Student: The target is an AMP-binding enzyme C-terminal domain-containing protein, or possibly one domain of it.

Target sequence: MSGRLLEGADAITPSRCRDQVVLLEGGYAKVVGRLKEMIIRGGENIFPKEIEDMLQTHPDILEAQVFGVDDARLGEELCCCLRLTDGSTLTPEGIRAYSKGKIAHYKIPRHIHFVTEFPKTASGKIQKYKLKEQMNKKLEETKK

Starting minibinder: GPEEKKEAIKAIIIKMSDLVIKFLKENPGLSPEFLKIARKFRKFFKEGKFNLKQAEIGLESLLDLIEDIKDEVEEKRNQ

Every structure and binding effect here comes from a model, with nothing measured in the lab.

The first mutation is L65F, in the binder's third helix, where the leucine only grazes target K36. Does predicted binding go down?

Tutor: No, it goes up. The binder shifts, and F65 rests against target K36, although binder D64 stops packing there. The ring probably covers the lysine's hydrocarbon stem better. This variant becomes the baseline.

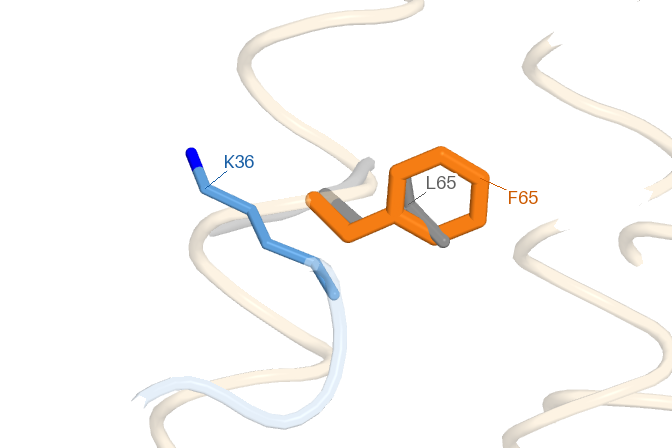
L65F beside target K36, with the old binder overlaid on the new pose, the old side chain gray, the new one orange and the target blue. In every panel, a dashed line is a polar contact in that particular model; the discussion ignores those that don't recur across predictions.

Student: F44, in the binder's second helix, lies against target L35 and M38. Tell me what F44Y does to predicted affinity.

Tutor: It raises it, so we keep Y44. Tyrosine holds both contacts, while binder I57 reaches target V21 and binder D64 packs against target K36 again. No new hydrogen bond explains the gain, though a hydroxyl may suit a partly exposed ring.

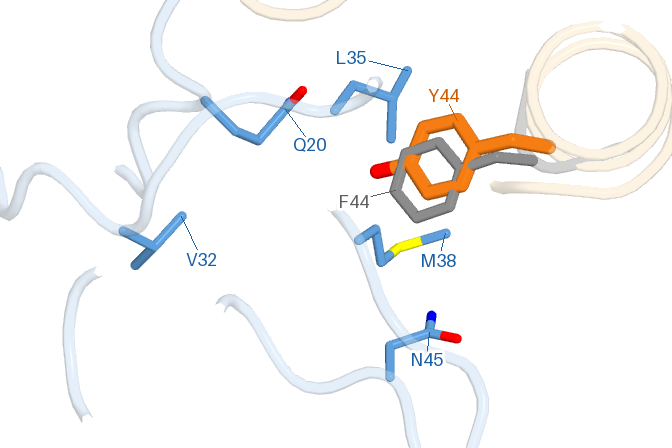
F44Y among target Q20, V32, L35, M38 and N45.

Student: Binder K53, in the third helix, has no lasting contact with the target. Is K53Q a good or bad idea for binding?

Tutor: Neither, really. Predicted binding holds about steady. The pose moves, but glutamine finds no partner either, so the position seems to matter little. The baseline stays.

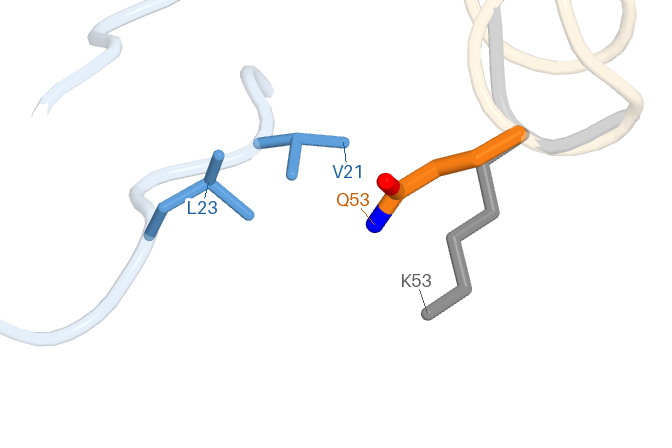
K53Q near target V21 and L23, with the old binder overlaid on the new pose.

Student: Binder D64, on the same helix, forms salt bridges with target R18, R34, K36 and K125. After D64L, is binding expected to fall?

Tutor: Yes, sharply, and the model can no longer place the binder with confidence. Leucine presumably leaves that cluster of positive charges without its counter-charge. We keep D64.

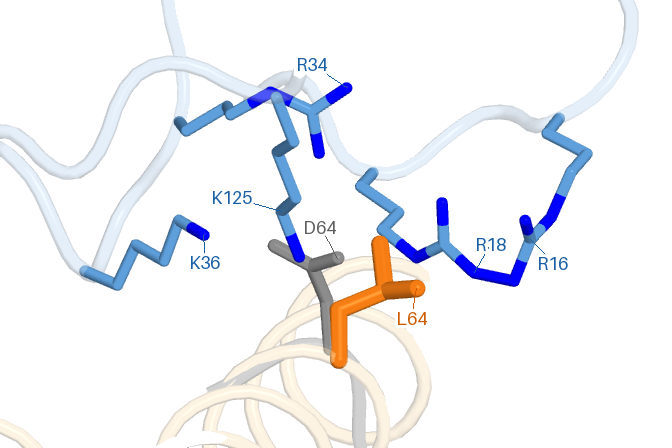
D64L overlaid on the earlier pose, with target R16, R18, R34, K36 and K125.

Student: The binder has its own K36, in the second helix, paired with target D70. What does K36I do to affinity?

Tutor: It lowers predicted affinity greatly, so lysine stays. Isoleucine makes no stable contact and the binder moves. Binder S61 trades its backbone hydrogen bond from target K36 to G33, and binder I57 slips from target V21 to V32. The lost salt bridge may contribute, but so may placing a greasy, beta-branched residue on this helix.

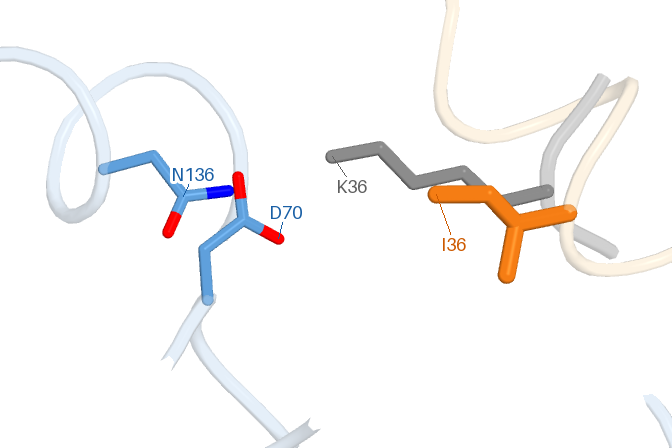
K36I with target D70 and N136.

Student: Next come F41M and Q54E together. Binder F41, in the second helix, sits on target L35 and K36, while Q54, in the third, brushes target Q20 and V21. Good idea or bad?

Tutor: Good idea: predicted affinity rises, and both join the baseline. M41 keeps the same partners, E54 has no steady contact, and binder I57 leaves target V21. Flexible methionine may fit more comfortably, or the added negative charge may suit this basic surface. Their contributions can't be separated.

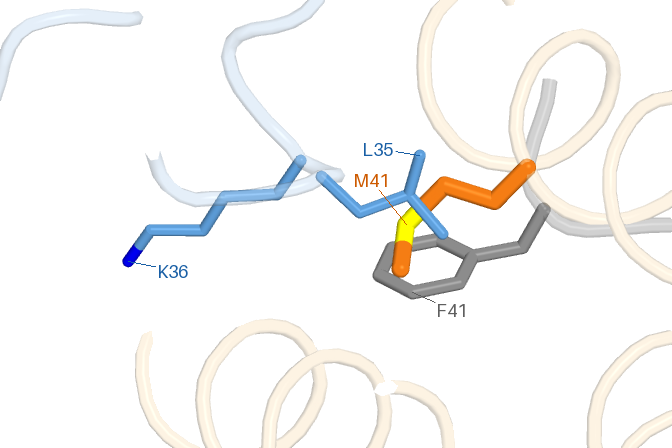
F41M against target L35 and K36.

Student: Binder E60, in the third helix, leans on target R18 and forms a salt bridge with it. Does E60D weaken predicted binding?

Tutor: No, it stays roughly level. The shorter aspartate loses the contact, which suggests that this bridge adds little. The baseline is unchanged.

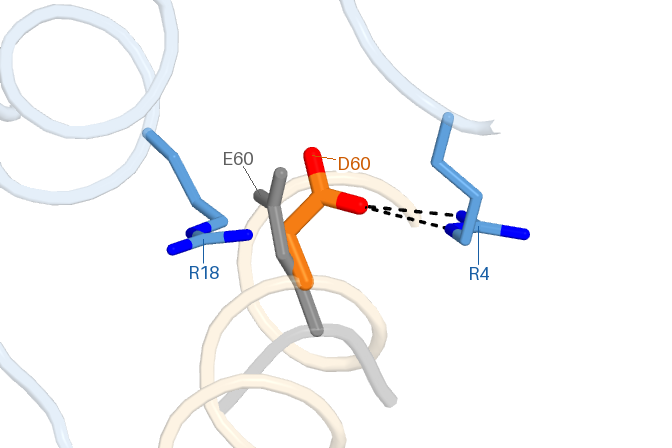
E60D with target R4 and R18.

Student: Binder K49, in a loop, has no regular partner, and S61, in the third helix, now only skims target L35. Tell me what K49A with S61D does.

Tutor: It raises predicted affinity, and both carry forward. D61 packs against target L35 and hydrogen-bonds to its backbone, while A49 stays out of contact. That bond is a plausible cause, but both mutations also make the binder more negative, so neither gets sole credit.

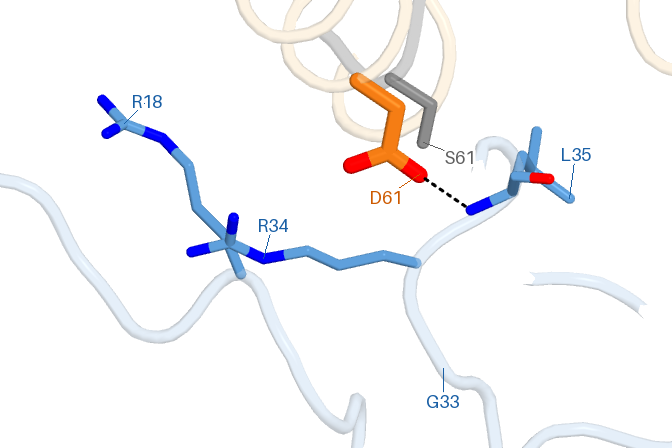
S61D with target R18, G33, R34 and L35.

Student: Binder M41 rests on target L35 and K36. Is M41Q a good or bad idea?

Tutor: Bad idea; predicted binding drops, so methionine stays. Glutamine keeps both contacts and adds a hydrogen bond to the backbone of target K36. The pose shifts, bringing binder F23 and I66 onto target A9 and I12. Burying a polar amide beside leucine may cost more than these additions repay.

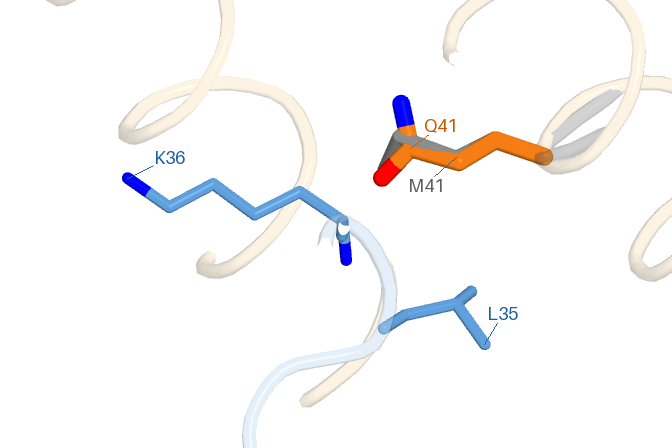
M41Q by target L35 and K36, with the old binder overlaid on the new pose.

Student: Binder S31, in the loop before the second helix, touches target Y129 and hydrogen-bonds to target E133. Does binding go down with S31F?

Tutor: Yes, the predicted drop is large. Phenylalanine touches target Y129, K130 and E133, but the hydrogen bond disappears and the binder is displaced. The spot probably favors something small and polar, and we keep serine.

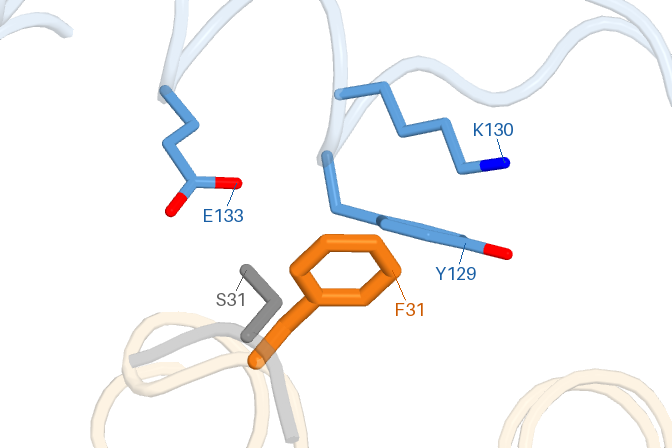
S31F with target Y129, K130 and E133.

Student: Binder F65 lies against target K36. What does the reversal, F65L, do to affinity in this baseline?

Tutor: It lowers it in the prediction. Leucine again hardly reaches the lysine, and the salt bridge to target K125 passes from binder D71 to D64. Both directions of the swap support the ring's extra reach, so F65 stays.

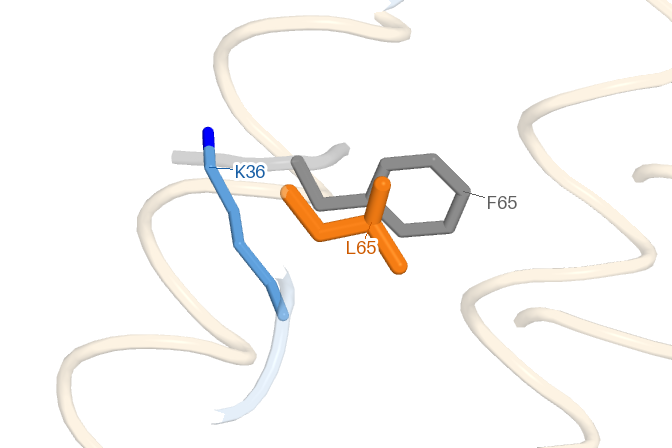
F65L beside target K36.

Student: How about M41L with E60D, good or bad? Binder M41 contacts target L35 and K36, and E60 by now has no steady partner.

Tutor: Neither; computed binding is about the same, and the baseline stands. L41 keeps only target L35, while binder D60 and D61 both form salt bridges with target R34. Leucine seems acceptable, though those bridges could mask a small loss.

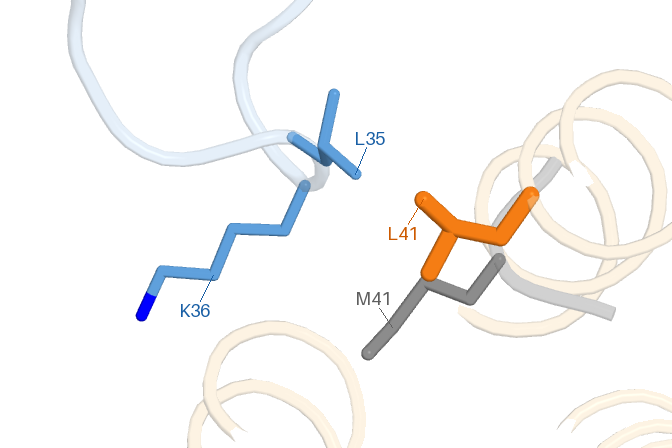
M41L with target L35 and K36.

Student: Now M41L comes with I57E. Binder M41 has those same partners, and I57, in the third helix, currently has none that lasts. Does predicted binding fall?

Tutor: Yes, a long way, so neither is kept. L41 touches target L35 and K36, and E57 meets target K30. Since L41 is tolerated alongside D60, suspicion falls on I57E, although it isn't tested alone. The contacts don't explain the loss.

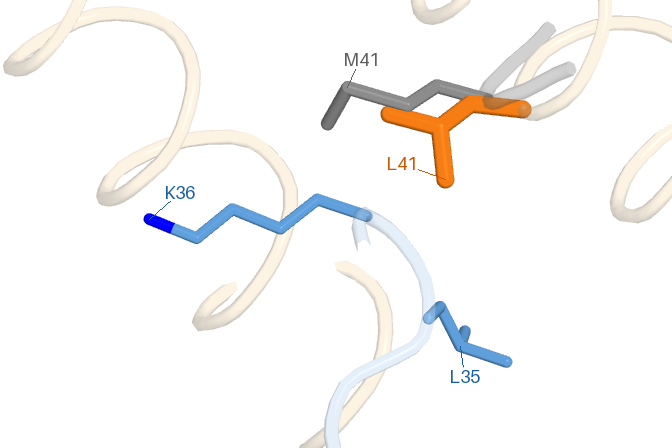
M41L, from the variant with I57E, beside target L35 and K36.

Student: Tell me what K36H with G58N does. Binder K36 pairs with target D70, and G58, in the third helix, just brushes target L35.

Tutor: It leaves predicted affinity about unchanged, and the baseline too. H36 loses the salt bridge, while N58 settles against target L35. Either asparagine compensates, or the bridge is dispensable and K36I suffers mainly from isoleucine itself.

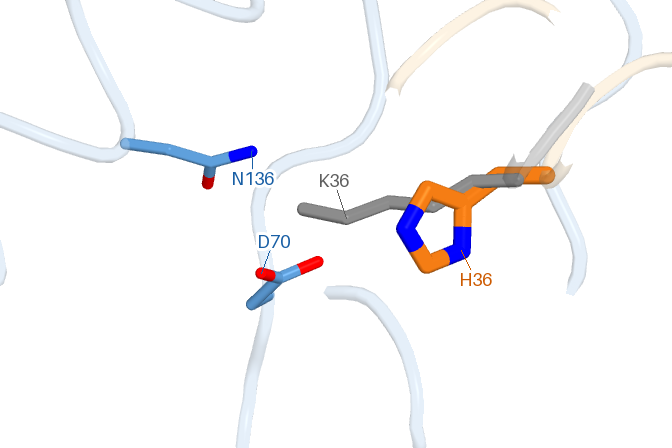
K36H with target D70 and N136.

Student: In the binder's second helix, P32 touches target E133 and I37 touches target K36. Is P32N with I37Y a good or bad idea?

Tutor: Bad idea; predicted binding drops steeply, and we keep neither. Both new residues barely reach those partners. The pose shifts, and binder F65 loses target K36. Proline may set the start of the helix, or tyrosine may be too bulky, but the pair can't tell us which.

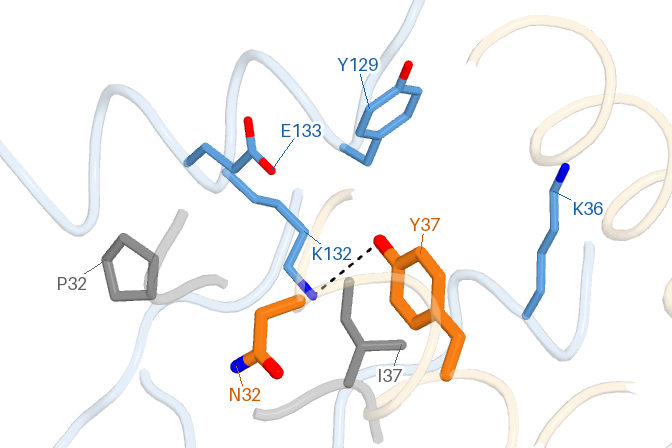
I37Y and P32N with target K36, Y129, K132 and E133.

Student: Binder E33, in the second helix, lies against target K132 and E133 and hydrogen-bonds to N136. Binder D64 now bridges to target R34 and K36. After E33R with D64M, does binding go down?

Tutor: Yes, it is predicted to be far weaker, with no reliable placement of the binder. Both are dropped. Each removes an acid next to positive target residues. Given D64L, losing D64 could be enough, so the effect of E33R remains uncertain.

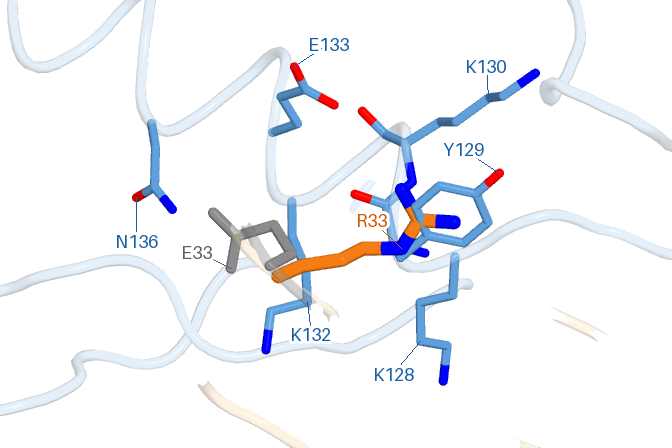
E33R overlaid on the earlier pose, with target K128, Y129, K130, K132, E133 and N136.

Student: Binder S31 and E72, the latter in the third helix, both touch target Y129. S31 hydrogen-bonds to target E133, and E72 to the tyrosine. What does S31A with E72K do?

Tutor: It lowers predicted affinity greatly, so the baseline stays. Both hydrogen bonds vanish, the new side chains only graze the target, and the shifted binder loses the bridge from its D71 to target K125. Those bonds likely anchor this end, though the blame can't be divided.

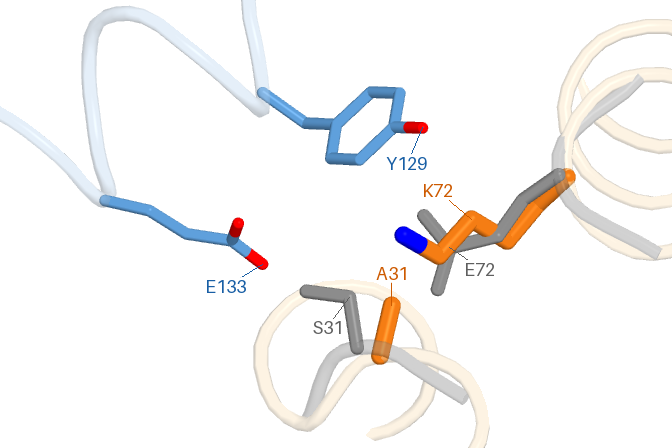
S31A and E72K by target Y129 and E133, with the old binder overlaid on the new pose.

Student: Which design comes out best overall?

Tutor: The one carrying F41M, F44Y, K49A, Q54E, S61D and L65F. Its predicted binding is far better than the starting design's, and its interface is modelled with confidence.

Its sequence: GPEEKKEAIKAIIIKMSDLVIKFLKENPGLSPEFLKIARKMRKYFKEGAFNLKEAEIGLEDLLDFIEDIKDEVEEKRNQ

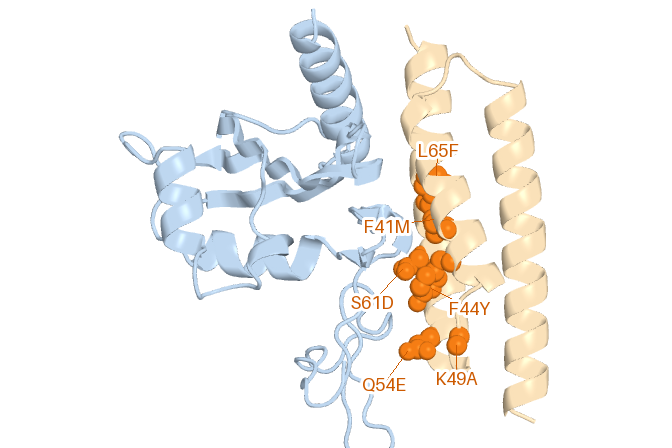
The whole final complex, with the target pale blue, the binder pale orange and the side chains that differ from the start as orange spheres.

Student: So what does this target want from a binder?

Tutor: The predictions favor nonpolar cover over target L35, M38 and the stem of K36. The binder supplies it with I37, M41, Y44, F45 and F65. Position 65 prefers phenylalanine to leucine, 44 prefers tyrosine to phenylalanine, and 41 suits methionine or perhaps leucine.

They also favor acids facing the target's positive residues, most clearly binder D64 beside target R34 and K36. Binder D68 and D71 pair with target K125, and E75 with K130, although those positions are untested. Binder D61 adds a hydrogen bond to the backbone of target L35.

Around target Y129 and E133, they favor a small hydrogen-bonding residue at binder position 31, with E72 retained. Binder positions 53 and 60 tolerate the polar swaps tried.

Avoid nonpolar residues at binder position 64, bulk at 31, isoleucine at 36, glutamine at 41 and probably glutamate at 57. The pairs P32N with I37Y and S31A with E72K are also disfavored. Extra contacts alone don't ensure stronger predicted binding, especially when the binder is displaced in making them.